The surface covered by this nanobody, on a bacterial CBS domain-containing protein, runs from one face of a helix across an extended loop to the neighbouring strands. Everything said here about binding, structures and outcomes alike, comes from computational prediction rather than measurement.

Target sequence: MRTAKDIMTSPAITIGPDADITEAAKILLDRDINGLPVVDDSGRVVGIICQSDLVRMQKSLPIPSLFTLLDGFVPLSTTALLETEVKRIAASKVADAMTRKVEFISPDTGVDIIATLMVDKQFHTLPVVDQGRLVGVVGKRDILRTLLPR

Starting nanobody: QVQLVESGGGLVQAGGSLRLSCAVSGRLFSSSVMGWFRQAPGKEREFVATIRWGGSSTLYADSVKGRFTISRDTAKNMVFLQMNSLKIEDTALYYCAVRPYILYPPRLTPEAFDYWGQGTQVTVSS

The two are predicted to dock like this:
Amino acid sequence: MRTAKDIMTSPAITIGPDADITEAAKILLDRDINGLPVVDDSGRVVGIICQSDLVRMQKSLPIPSLFTLLDGFVPLSTTALLETEVKRIAASKVADAMTRKVEFISPDTGVDIIATLMVDKQFHTLPVVDQGRLVGVVGKRDILRTLLPR
Amino acid sequence: QVQLVESGGGLVQAGGSLRLSCAVSGRLFSSSVMGWFRQAPGKEREFVATIRWGGSSTLYADSVKGRFTISRDTAKNMVFLQMNSLKIEDTALYYCAVRPYILYPPRLTPEAFDYWGQGTQVTVSS
Repeated sequence: MRTAKDIMTSPAITIGPDADITEAAKILLDRDINGLPVVDDSGRVVGIICQSDLVRMQKSLPIPSLFTLLDGFVPLSTTALLETEVKRIAASKVADAMTRKVEFISPDTGVDIIATLMVDKQFHTLPVVDQGRLVGVVGKRDILRTLLPR
Repeated sequence: QVQLVESGGGLVQAGGSLRLSCAVSGRLFSSSVMGWFRQAPGKEREFVATIRWGGSSTLYADSVKGRFTISRDTAKNMVFLQMNSLKIEDTALYYCAVRPYILYPPRLTPEAFDYWGQGTQVTVSS
């Protein structure tokens, strides 16, 4: 039976909790990955930040009211508020947006269990942790590779 | 997009000192890892030193510990390598490199770095 150790991506691309969220966004887009383990200086996983976390933050952007639009007025103050909110979100830290309740797997966790966790819990990325330290990650692409002939 | 330009190489007598500079065009983030590598004639490119852009964490190859110091200036977007007590064996083409993310476990091989400069030659004579 193949395990997390056999299929995981290692080393894992990670980010620190004090990094700006724009840094997280750039890594996720440039590397075409769905989630980043957030690790502290000791290598402990303190969270995970995914593309969906960043999209969720954008929902807080201000939108002009229908009364303003119906009056035929597009105020410059509405534009300034949007710029202020974009700057605030861009300066937010990874720790402010990350998911703190992280499901871990071990290097010995079987592929069947990993696949079940991903389907049942709708996880895209599972950190592999050994003795409290990150050793790799398993994503859906790693599971799919197990279907390929050797 | 990141571009790197090394400077400061040249001819120096054994026991001497030289300071290499690397000017970085483009944005670097706190998770970026800056590195110096070198390649002697007929040898593979090897790790010399790294520094994290967002902190003071440094690593050195055993062959240069105590003689070389890596540093960075975030305001000028520059990385430096101070080379003291130079030996003939330090003769090589020196490259600046960048990886714009952190890897766990750490990886210091040339394949783990995304952006490279053209290199600057350091020649140490007896």

Residues are numbered sequentially along each chain, not by an antibody scheme. In the starting model, the binder's CDR1 meets the target helix at Glu23 and Lys26, while CDR3 follows the target loop from Pro11 to Thr14 and reaches Arg31 on the helix. Each mutant is compared with the parent sequence, meaning the best design up to that point.

## Mutant 1: R27T + I102H

R27T + I102H leaves the predicted stability of the complex essentially unchanged and is not retained. In CDR1, Arg27 only grazes target Thr22, and Thr27 makes no lasting contact. In CDR3, His102 keeps the main-chain hydrogen bond that Ile102 makes with target Thr14, which may explain the tolerance. Binder Tyr104 meanwhile trades target Val39 for Leu134.

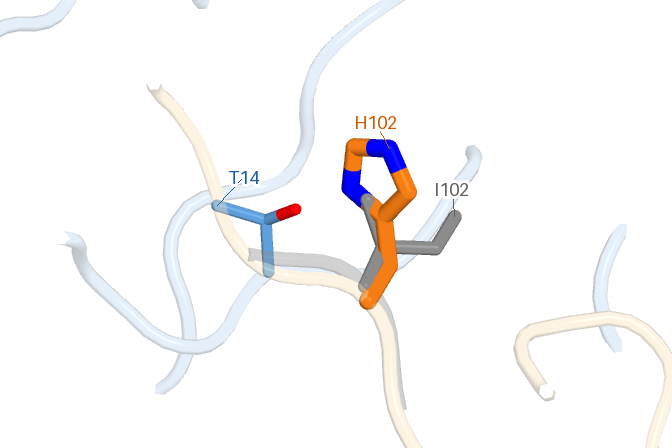
I102H beside target Thr14, with the old side chain in gray, the new one in orange and the target in blue. Only one of the repeated predictions is pictured each time, with dashes for its possible hydrogen bonds; some don't hold up in repeat predictions, and the text doesn't count them.

## Mutant 2: S31D + R107K

S31D + R107K is predicted to destabilize the complex severely. In the parent sequence, CDR1 Ser31 hydrogen-bonds to target Glu23 through both backbone and side chain, and CDR3 Arg107 rests against target Pro11. The mutant cannot be placed reliably on the target, but repulsion between the new aspartate and Glu23 is a plausible cause.

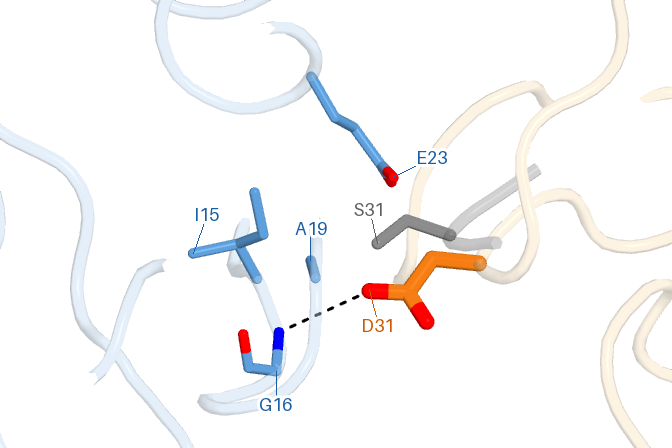
S31D near target Ile15, Gly16, Ala19 and Glu23.

## Mutant 3: S31N + L103M

Combining S31N + L103M is expected to destabilize the complex, and no dependable binding mode emerges. Asparagine is uncharged but may not reproduce serine's hydrogen-bond geometry with target Glu23. In CDR3, a flexible methionine may also fit target Pro11 and Ile13 less snugly than Leu103 does.

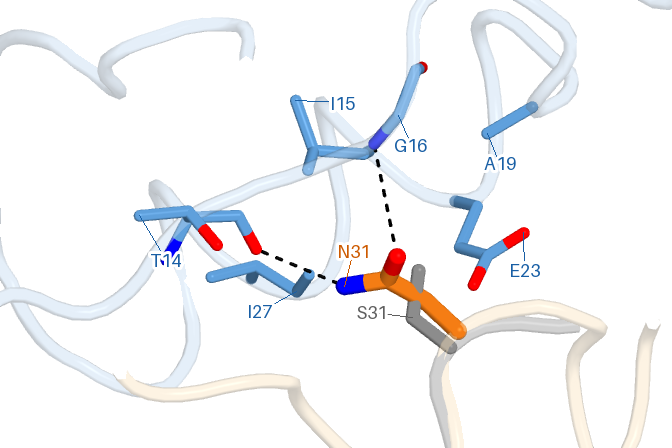
S31N with target Ile15, Ala19, Glu23 and Ile27.

## Mutant 4: S31W + D114E

For S31W + D114E, the prediction is a destabilized complex of uncertain geometry. Tryptophan puts a bulky ring where a small hydroxyl meets target Glu23. Glutamate preserves the charge of CDR3 Asp114, which forms a salt bridge with target Arg31, but lengthens its reach. Either edit could contribute.

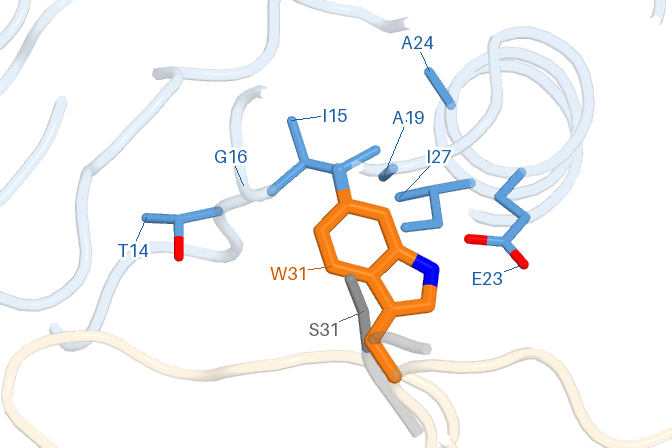
S31W among target Ile15, Glu23, Ala24 and Ile27.

## Mutant 5: S31T + R107T

S31T + R107T is predicted to destabilize the complex, leaving the binder's placement unresolved. Threonine keeps a hydroxyl at binder position 31, but its extra methyl group may crowd the site beside target Glu23. At position 107, it may be too short to reach target Pro11.

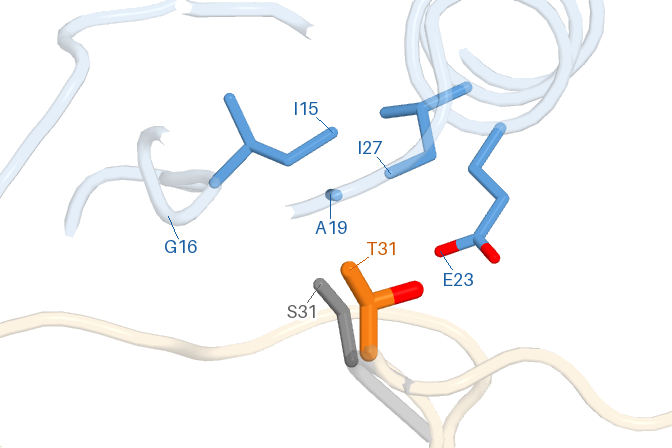
S31T near target Ile15, Ala19, Glu23 and Ile27.

## Mutant 6: I102L + Y104V

I102L + Y104V is predicted to stabilize the complex, and both edits enter the parent sequence. Binder Leu102 keeps the main-chain pairing with target Thr14 and adds contact with Ile15. Val104 gives up the tyrosine's packing against target Val39 and Gly43 and its hydrogen bond to the Asp41 backbone, but still pairs with Ala12 and sits against Thr14 and Leu134. Valine favors an extended backbone, which could support this strand-like pairing, although the two edits are not tested apart.

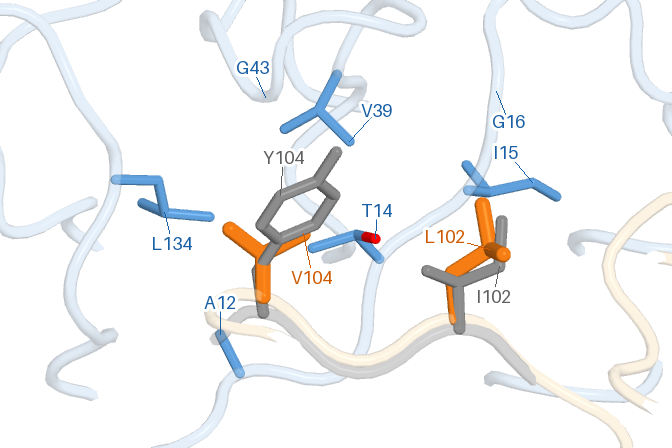
I102L + Y104V with target Ala12, Thr14, Ile15, Val39 and Leu134.

## Mutant 7: M34I + G55W

M34I + G55W has no appreciable effect on predicted stability, so the parent sequence stands. Neither methionine nor isoleucine at CDR1 position 34 steadily touches the target. In CDR2, Trp55 reaches target Asp41 where glycine makes no lasting contact, yet this brings the pair no net gain.

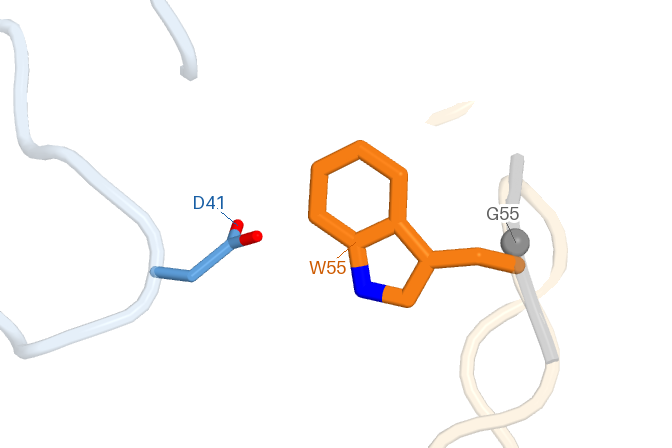
G55W beside target Asp41.

## Mutant 8: Y101F + D114W

With Y101F + D114W, strong destabilization is predicted, and the binder has no reliable position. In the parent sequence, CDR3 Tyr101 lies against target Ile13 and Arg31 and hydrogen-bonds to the latter. The edits remove both that hydroxyl and the carboxylate of binder Asp114. Depriving Arg31 of two polar partners while adding a bulky ring may account for the loss.

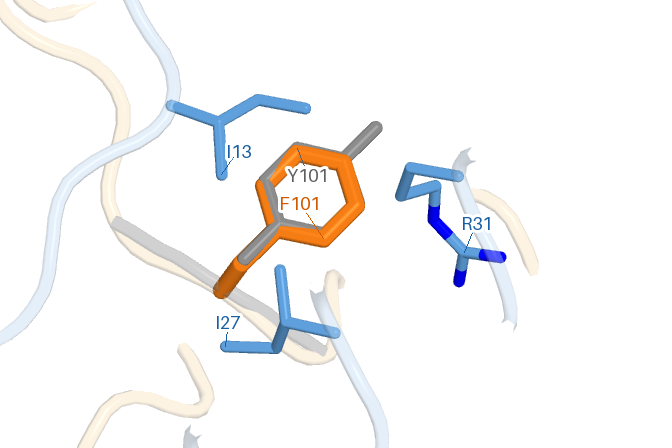
Y101F with target Ile13, Ile27 and Arg31.

## Mutant 9: R52K + L102P

R52K + L102P is expected to destabilize the complex greatly, with no trustworthy model of its contacts. Lysine retains the charge with which CDR2 Arg52 forms a salt bridge to target Asp41. Proline is the likelier culprit, because it lacks an amide hydrogen and constrains the backbone just where binder Leu102 pairs with target Thr14.

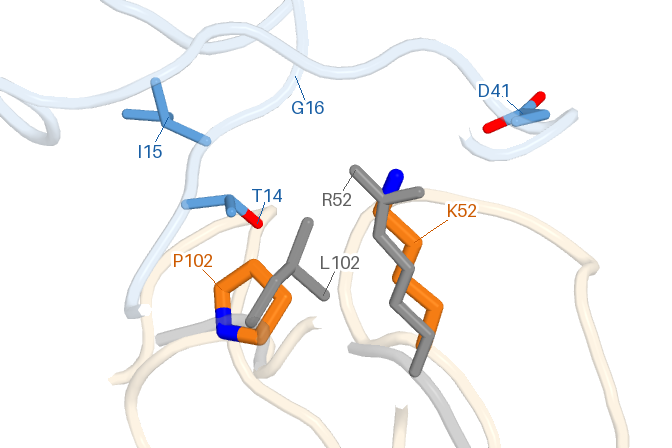
R52K + L102P with target Thr14, Ile15, Gly16 and Asp41.

## Mutant 10: F29N + S31F

The CDR1 edits F29N + S31F are predicted to destabilize the complex sharply. Binder Phe29 normally lies against target Glu23 and Lys26, and asparagine offers far less nonpolar surface. Phenylalanine at position 31 adds bulk and removes the hydroxyl that bonds to Glu23. Both may loosen the hold on the helix, though the mutant's arrangement is uncertain.

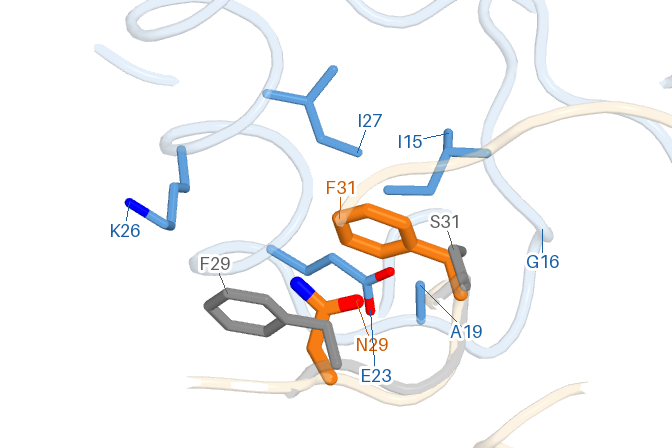
F29N + S31F laid onto the parent sequence's pose, near target Ala19, Glu23, Lys26 and Ile27.

## Mutant 11: Y101W + L102V

Y101W + L102V destabilizes the modelled complex. Trp101 still covers target Ile13 and Arg31, but Arg31 loses both the tyrosine's hydrogen bond and its salt bridge with binder Asp114. Val102 keeps the pairing with target Thr14 and adds a hydrogen bond there, but loses leucine's contact with Ile15. The cost could arise at either site.

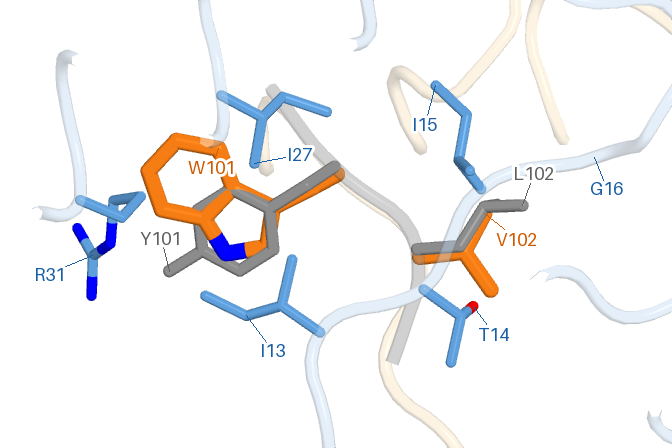
Y101W + L102V with target Ile13, Thr14, Ile15 and Arg31.

## Mutant 12: Y101T + L103I

Y101T + L103I brings a large predicted destabilization, and its contacts cannot be assigned reliably. Threonine is probably too small to span target Ile13 and Arg31 as the tyrosine ring does. Isoleucine branches closer to the backbone than leucine and may fit less well over target Pro11 and Ile13.

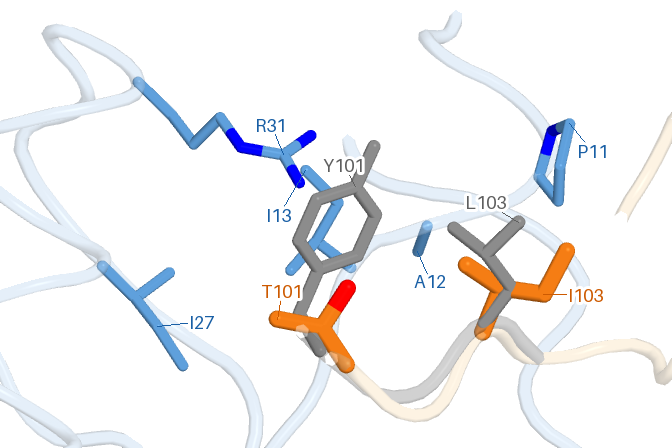
Y101T + L103I with target Pro11, Ile13, Ile27 and Arg31.

## Mutant 13: P100M + Y101E

P100M + Y101E is predicted to destabilize the complex severely, and no credible binding mode is found. CDR3 Pro100 only brushes target Ile27, but its rigidity may help shape the loop. Glutamate could in principle pair with target Arg31, yet it removes the aromatic ring and would bring a charge close to nonpolar Ile13.

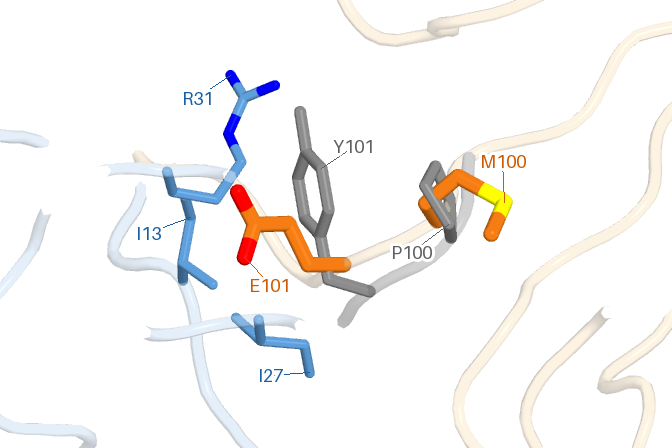
P100M + Y101E laid onto the parent sequence's pose, with target Ile13, Ile27 and Arg31.

## Mutant 14: R99Q + R107Q

The CDR3 edits R99Q + R107Q are expected to stabilize the complex and are carried forward. Position 99 has no persistent target contact before or after, and Gln107 rests on target Pro11 as arginine does. The backbone of binder Leu102 gains a hydrogen bond to target Thr14, while binder Asp114 loses its salt bridge with target Arg31. These contacts do not clearly explain the gain.

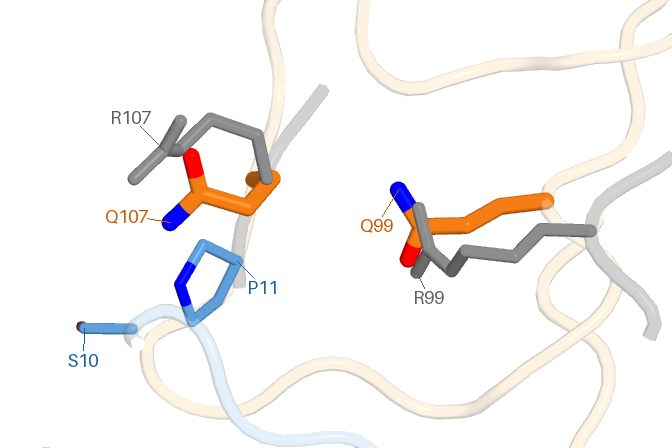
R99Q + R107Q with target Ser10 and Pro11.

## Mutant 15: R52K + G55W

R52K + G55W is predicted to stabilize the complex, and the mutant becomes the parent sequence. Lys52 keeps the salt bridge with target Asp41 and adds a hydrogen bond to its backbone, while binder Ser57 also bonds to Asp41. Trp55 now covers target Gly16, Asp40 and Asp41. Since G55W gives no gain alongside M34I in mutant 7, its value may depend on Lys52 or on the glutamines acquired since.

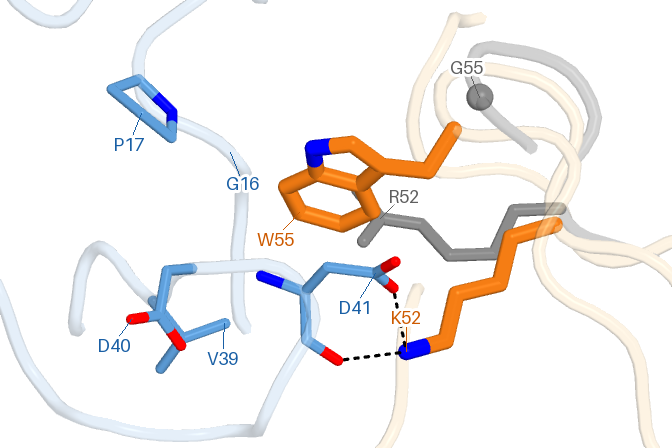
R52K + G55W with target Gly16, Pro17, Asp40 and Asp41.

## Mutant 16: F29W + L102S

F29W + L102S is computed to destabilize the complex and is not kept. Trp29 touches target Glu23 and Lys26 just as phenylalanine does. Ser102 preserves the main-chain pairing with target Thr14 but loses the additional hydrogen bond, and binder Lys52 loses its bond to the target Asp41 backbone. A small polar residue may seat CDR3 less firmly, although the larger ring at position 29 could also contribute.

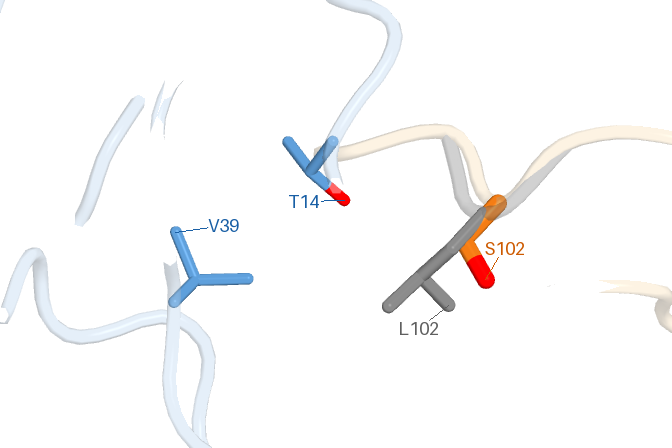
L102S with target Thr14 and Val39.

## The resulting design

The best design is mutant 15, which carries R52K + G55W + R99Q + I102L + Y104V + R107Q. Its interface is modelled with confidence, and its complex is predicted to be far more stable than the starting one.

Final sequence: QVQLVESGGGLVQAGGSLRLSCAVSGRLFSSSVMGWFRQAPGKEREFVATIKWGWSSTLYADSVKGRFTISRDTAKNMVFLQMNSLKIEDTALYYCAVQPYLLVPPQLTPEAFDYWGQGTQVTVSS

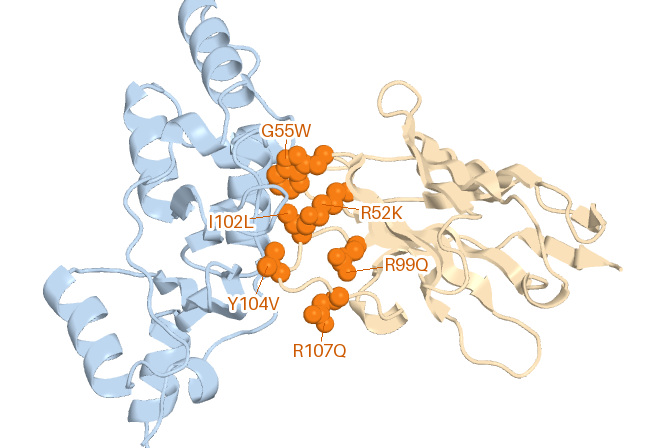
The final complex, with the target in pale blue, the binder in pale orange and side chains that differ from the start as orange spheres.

The predictions favor a CDR3 whose backbone at positions 102 and 104 pairs with target Thr14 and Ala12. Leu102 with Val104 is the best combination tried, and proline at 102 is best avoided. Around this pairing, binder Leu103 and Pro105 supply nonpolar cover for target Pro11, Ile13 and Val135, while the Tyr101 ring spans target Ile13, Ile27 and Arg31. Every mutant that replaces this tyrosine fares worse. Glutamines at 99 and 107 are jointly preferred to arginines, and the salt bridge from binder Asp114 appears dispensable.

On either side of CDR3, the models favor a CDR2 that surrounds target Asp41 with cationic Lys52, aromatic Trp55 and the Ser57 hydroxyl, and a CDR1 that meets target Glu23 with aromatic Phe29 and the small hydroxyl side chains of Ser30 and Ser31. Because the edits come in pairs, single-position preferences remain inferences. Even so, every mutant that alters binder Ser31 is predicted to destabilize the complex, which argues against any larger or acidic side chain there.